# Fitting a nanobody to a helical face of acyl carrier protein

A leucine projects from a helix in the middle of this binding site, and the starting nanobody surrounds it with hydrophobic side chains. The target is an acyl carrier protein from Actinomycetes. All structures and binding outcomes here are computed, and none comes from an experiment.

Target sequence: MARTDDIKKYLIEQFLLETTVEDLADDYDLLANGVVDSLGLLTLVSWLETEYRLDIDALDIAPENFRTVAAIDAFLKQADAVADGTR

Starting nanobody: QWQLVESGGGLVQAGGSLRLSCTASGRTFSRSWMGWYRQTAGNEREWVAFILSNGSAWYADSVKGRFTISRDNAKNTVYLQMNSLKPEDTAVYYCARAVYDRGTRELYLYWGQGTPVTVSS

Numbering runs sequentially along each chain and follows no antibody scheme. The central leucine is target Leu42. Its helical face runs from Ser38 to Thr50, and beside it lie Ile56, Asp57 and a loop from Leu59 to Ala62. Each variant is made from the running best and compared with it.

## The helical face and its borders

Phe50Trp enlarges a CDR2 ring that rests against target Ser38 and Leu42. The variant ranks better and becomes the running best. Trp50 keeps the Leu42 contact, though it no longer packs against Ser38 in this model. The larger ring may cover the leucine more fully, but the contacts alone do not explain the gain.

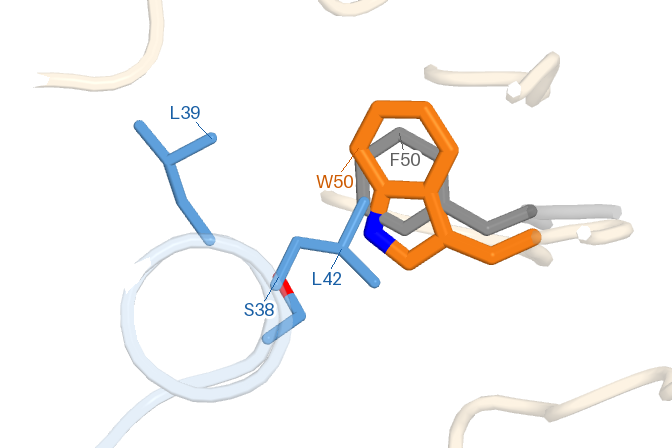
Phe50Trp is shown with the old side chain in gray, the new one in orange, and target Ser38, Leu39 and Leu42 in blue. Here and below, any dashes link polar atoms that lie close in one sampled model; only those that persist from model to model count as bonds in the text.

Ser56Asp + Tyr100Leu replaces a CDR2 serine that hydrogen-bonds to the backbone of target Ile61 and a CDR3 tyrosine that lies against target Ser46. The pair comes out behind in the prediction. Both new side chains only graze those partners, and binder Ser53 loses a hydrogen bond to target Asp57. Either replacement could account for the looser fit.

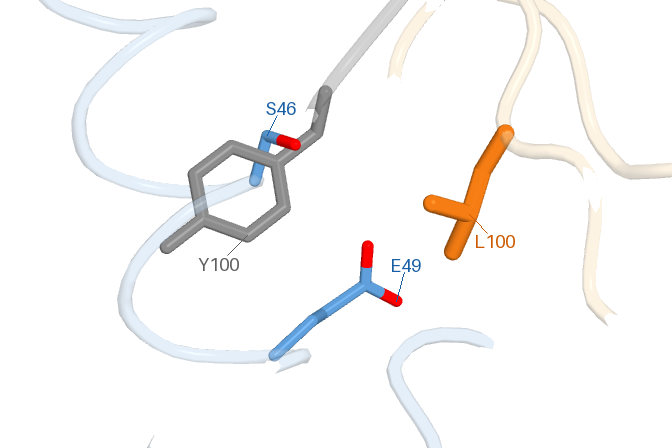
Tyr100Leu appears near target Ser46 and Glu49, with the old binder laid onto the new pose.

In Trp33Leu + Arg102Thr, the outgoing CDR1 tryptophan covers target Leu42, Val45 and Ser46, while the CDR3 arginine touches target Thr50. This variant ranks worse. Leu33 reaches Leu42 and Val45 but not Ser46, and Thr102 still meets Thr50. Reduced coverage of the helix is a plausible cause, although the two replacements are not separated.

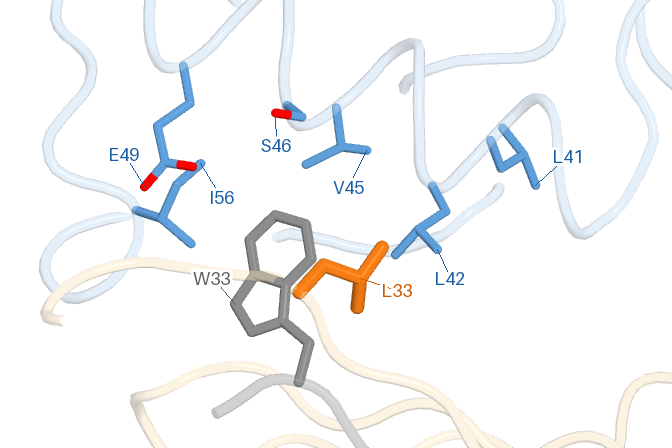
Trp33Leu is drawn with target residues including Leu42, Val45, Ser46 and Glu49.

Arg102Ser, alone, shortens the side chain that leans on target Thr50. The ranking is essentially unchanged, and the running best keeps arginine. Serine hardly reaches Thr50, which suggests that this peripheral contact contributes little.

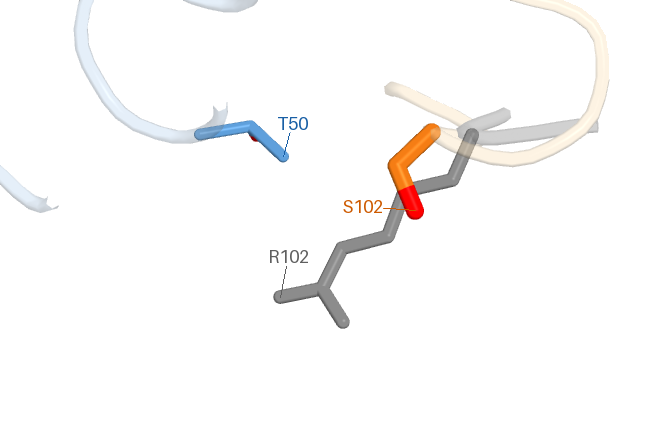
Arg102Ser is shown beside target Thr50.

Trp33His + Trp58Phe exchanges two tryptophans for smaller rings. Binder Trp33 lies over target Leu42, Val45 and Ser46, while Trp58 in CDR2 spans target Leu41, Leu42, Ile61, Ala62, Pro63 and Phe66. The variant is predicted to bind more tightly, and both replacements are carried forward.

His33 retains Leu42 and forms a hydrogen bond to target Glu49. Phe58 gives up Leu42 and Phe66, while binder Tyr100 gains contact with target Trp47 and Thr50. A polar ring may suit the border between a leucine and a glutamate, but neither replacement can be credited alone.

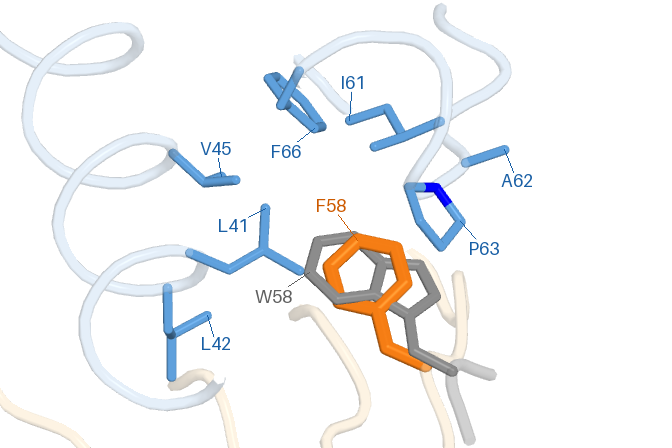
Trp58Phe is drawn among target Leu41, Leu42, Ile61, Pro63 and Phe66.

## CDR3 along the helix

Ala98Phe + Leu107Gln alters a CDR3 alanine that just brushes target Leu42 and a leucine that nestles among target Leu39, Leu42 and Thr43. The prediction puts this variant behind. Phe98 takes over those hydrophobic contacts, Gln107 keeps only Thr43, and binder His33 loses Leu42. The bulky ring may crowd its neighbors, or glutamine may be too polar for this patch.

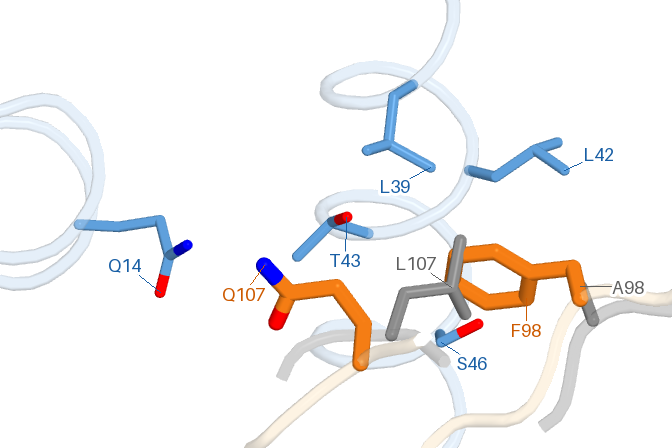
Ala98Phe + Leu107Gln is shown with target Leu39, Leu42, Thr43 and nearby residues.

Tyr100Ile puts a branched aliphatic side chain in place of the ring that now stretches across target Ser46, Trp47 and Thr50. It ranks far worse. Ile100 touches only Ser46, and the losses spread: binder His33 loses its bond to Glu49, Arg102 leaves Thr50, and Leu107 leaves Thr43. The long, flat tyrosine probably both covers the helix and helps seat the surrounding binder residues.

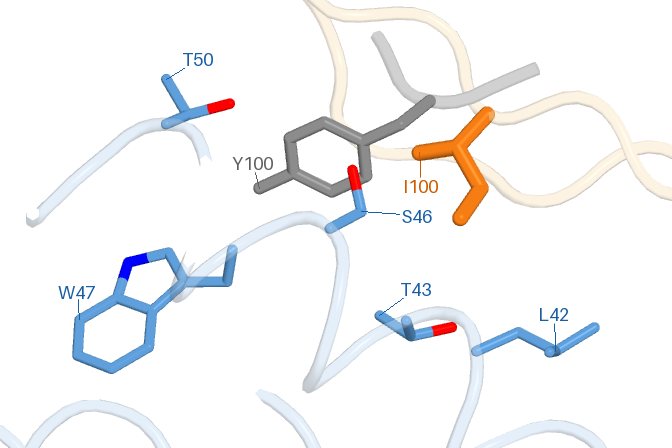
Tyr100Ile is drawn against target Leu42, Thr43, Ser46, Trp47 and Thr50.

Ser56Phe + Leu107Asp changes the serine beside target Ile61 and the leucine on target Leu39, Leu42 and Thr43. Binding is predicted to be much weaker. Phe56 still touches Ile61, but binder Asn54 loses its bond to the backbone of target Leu59. Asp107 hydrogen-bonds to target Thr43 and Ser46 while abandoning both leucines. Stripping water from a carboxylate is costly, and the new bonds may not repay that cost, though Phe56 could share the blame.

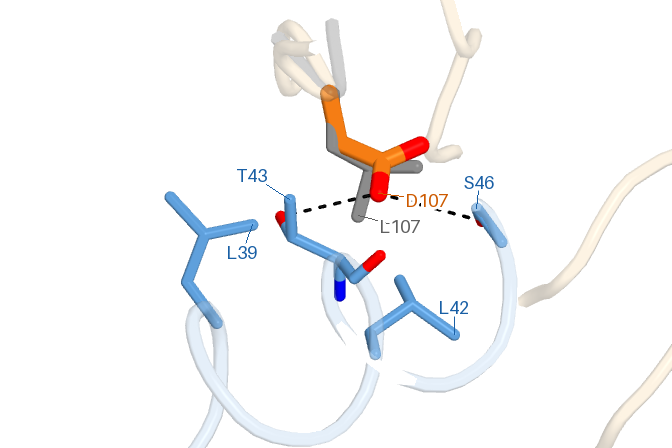
Leu107Asp appears with target Leu39, Leu42, Thr43 and Ser46.

Leu109Ile moves the branch point of a CDR3 side chain that rests on target Leu39. The variant comes out far behind in the prediction. Ile109 still meets Leu39, while binder Trp50 loses a hydrogen bond to the backbone of target Ser38. Branching nearer the main chain may shift local packing, but the contacts do not fully explain so large a drop.

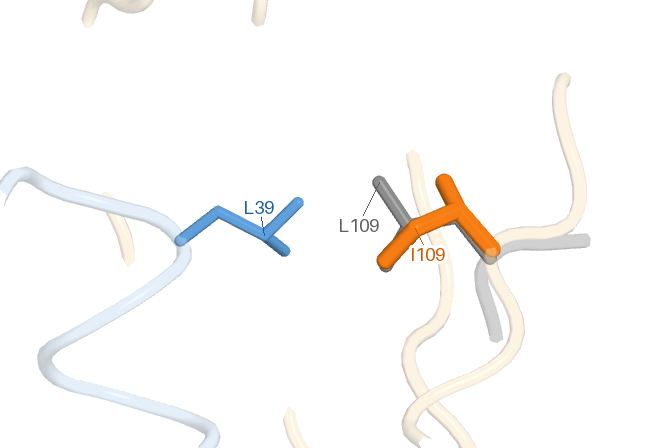
Leu109Ile is shown next to target Leu39.

## The target loop and the neighboring helix

Ser53Ile + Asn54Ile makes two polar CDR2 residues hydrophobic. Ser53 only skims target Ile56, whereas Asn54 packs against it and hydrogen-bonds to the backbones of Ile56 and Leu59. The variant ranks far worse. No reliable pose emerges, so its contacts cannot be described. An isoleucine side chain cannot supply those hydrogen bonds, which may be part of the reason.

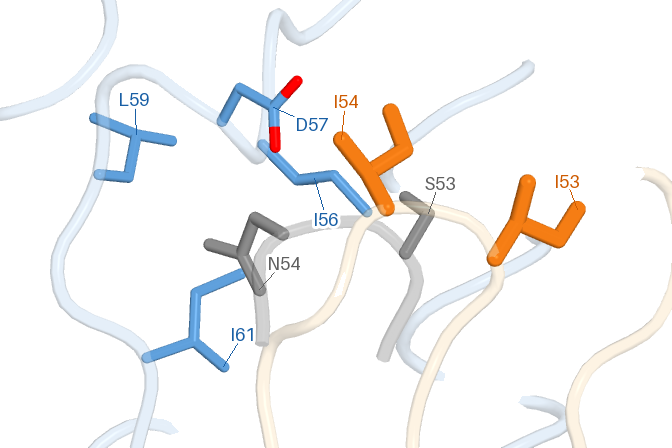
Ser53Ile + Asn54Ile is drawn with target Ile56, Asp57, Leu59 and Ile61.

Asn54Gln + Phe58Trp lengthens the amide bonded to the backbones of target Ile56 and Leu59, and enlarges the ring lying against target Leu41, Ile61, Ala62 and Pro63. This pair comes out ahead in the prediction and becomes the running best.

Gln54 keeps the Leu59 bond, loses the one to Ile56, and packs against Ile56 and Asp57. Trp58 adds target Leu42 and Val45, along with a hydrogen bond to the Ile61 backbone. Nearby, binder Ser56 also bonds to that backbone, Leu52 reaches Leu42, and Trp50 settles against Ser38. CDR2 appears to bridge helix and loop more completely, though each replacement's share is unknown.

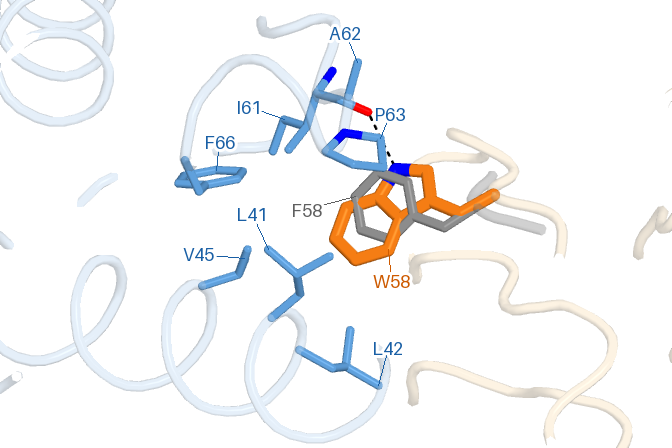
Phe58Trp is shown among target Leu41, Leu42, Val45, Ile61, Ala62 and Pro63.

Trp58Phe + Leu107Pro replaces that bridging tryptophan together with the leucine on target Leu39, Leu42 and Thr43. The variant is predicted to bind far more weakly. Phe58 loses Leu42, Val45 and the Ile61 bond, Pro107 touches only Thr43, and binder Leu52 and Leu109 lose Leu42 and Leu39, respectively. Uncovering the target's leucines is a likely cause, and proline may also distort CDR3.

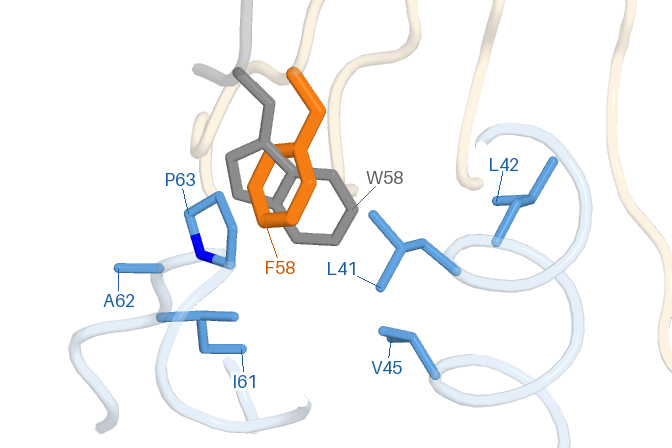
Trp58Phe appears with target Leu41, Leu42, Val45, Ile61, Ala62 and Pro63.

Gln54Met substitutes a thioether for the amide that lies along target Ile56 and Asp57 and bonds to the Leu59 backbone. It ranks worse. Met54 touches Asp57 and Ile61 without that hydrogen bond, while binder Leu52 and Ser56 lose their packing against Ile61. Similar length seems insufficient without a polar group to meet the backbone.

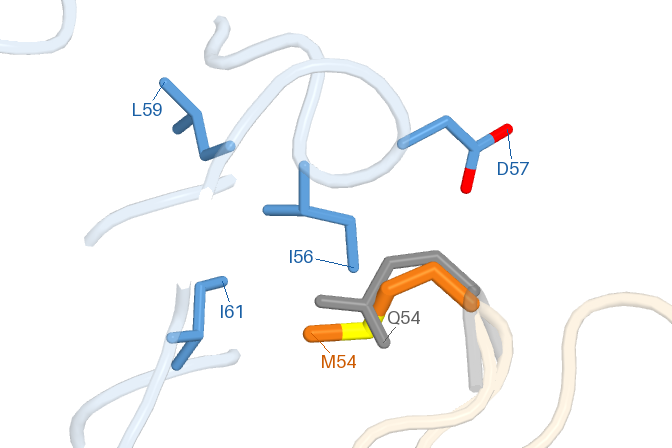
Gln54Met is drawn beside target Ile56, Asp57, Leu59 and Ile61.

Arg102Ser returns in the present background, where the arginine still rests on target Thr50. The variant comes out about level in the prediction, and arginine stays. Serine again makes only glancing contact, consistent with a tolerant edge position.

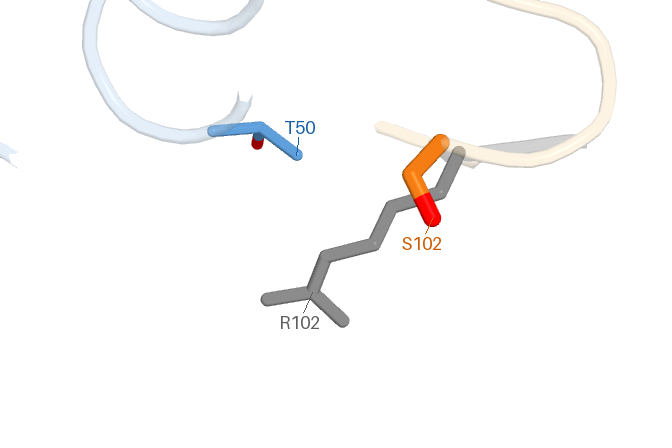
Arg102Ser appears alongside target Thr50.

Gln54Glu keeps the shape of the side chain that meets target Ile56, Asp57 and the Leu59 backbone, but gives it a negative charge. Predicted binding weakens. Glu54 packs against Ile56 and Ile61, with neither the Leu59 bond nor the Asp57 contact. A carboxylate cannot donate a hydrogen bond and may be repelled by Asp57. Together with methionine, it points to a preference for a donor here.

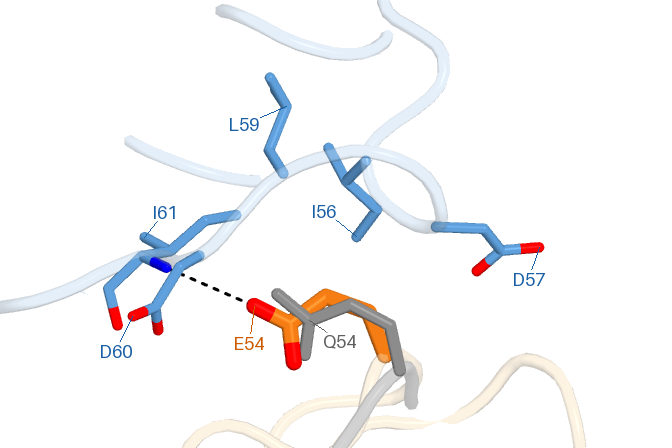
Gln54Glu is shown with target Ile56, Asp57, Leu59, Asp60 and Ile61.

Trp58Tyr places a phenol where the indole contacts target Leu41, Leu42, Val45, Ala62 and Pro63 and bonds to the Ile61 backbone. This variant ranks worse. Tyr58 hydrogen-bonds to the backbones of target Ser38 and Leu42, but packs only against Leu41 and Pro63. Binder Trp50 loses its own Ser38 bond, and Leu52 loses Leu42. The new polar contacts apparently do not make up for the narrower hydrophobic footprint.

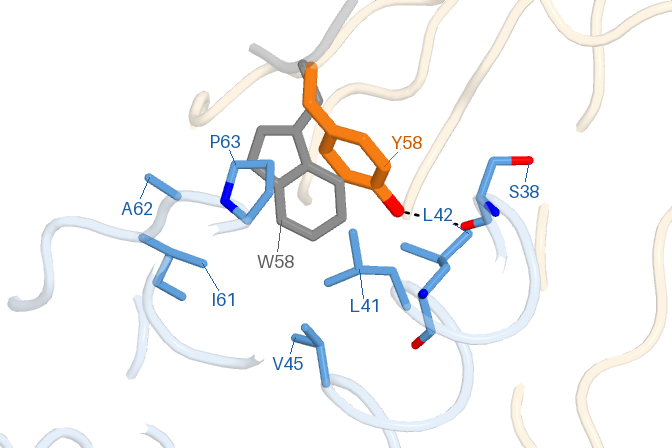
Trp58Tyr is drawn with target residues including Ser38, Leu41, Leu42, Ile61 and Pro63.

## The whole interface

The best design overall is the one produced by Asn54Gln + Phe58Trp, and it ranks far better than the start. Its net replacements are Trp33His + Phe50Trp + Asn54Gln, since position 58 has returned to tryptophan. Its interface is predicted with confidence.

Final nanobody: QWQLVESGGGLVQAGGSLRLSCTASGRTFSRSHMGWYRQTAGNEREWVAWILSQGSAWYADSVKGRFTISRDNAKNTVYLQMNSLKPEDTAVYYCARAVYDRGTRELYLYWGQGTPVTVSS

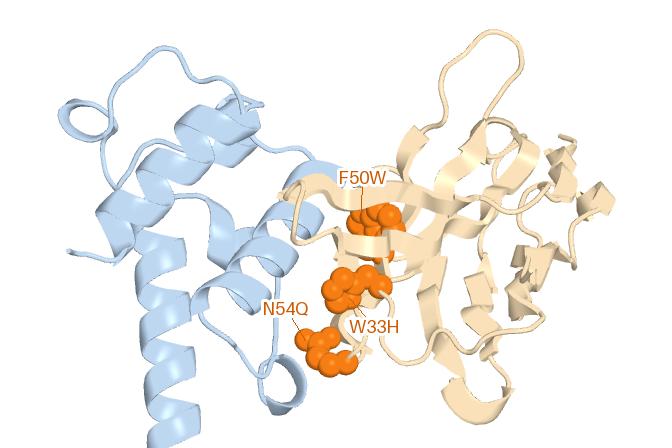
The final complex shows the target in pale blue and the binder in pale orange, with side chains that differ from the start as orange spheres.

The predictions favor a hydrophobic enclosure around target Leu42 and Leu39. Binder Trp50, Leu52, Leu107 and Leu109 supply much of it, with framework Trp47 resting on the adjacent target Ser38. They also favor broad aromatic rings on either side: tryptophan at binder position 58 to span helix and loop, and tyrosine at 100 to cover target Ser46 and Trp47. Histidine is accommodated at 33, though its benefit is never isolated and its bond to target Glu49 is absent from the final model.

Along the target loop, the favored side chains hydrogen-bond to backbone, with an amide at binder position 54 and probably a small polar residue such as serine at 56. Position 102 accepts arginine or serine about equally. The predictions disfavor a hydrophobic or acidic residue at 54, an aliphatic one at 100, tyrosine at 58 and even isoleucine at 109. Polar residues or proline at 107 also look unfavorable, although that evidence comes only from paired replacements.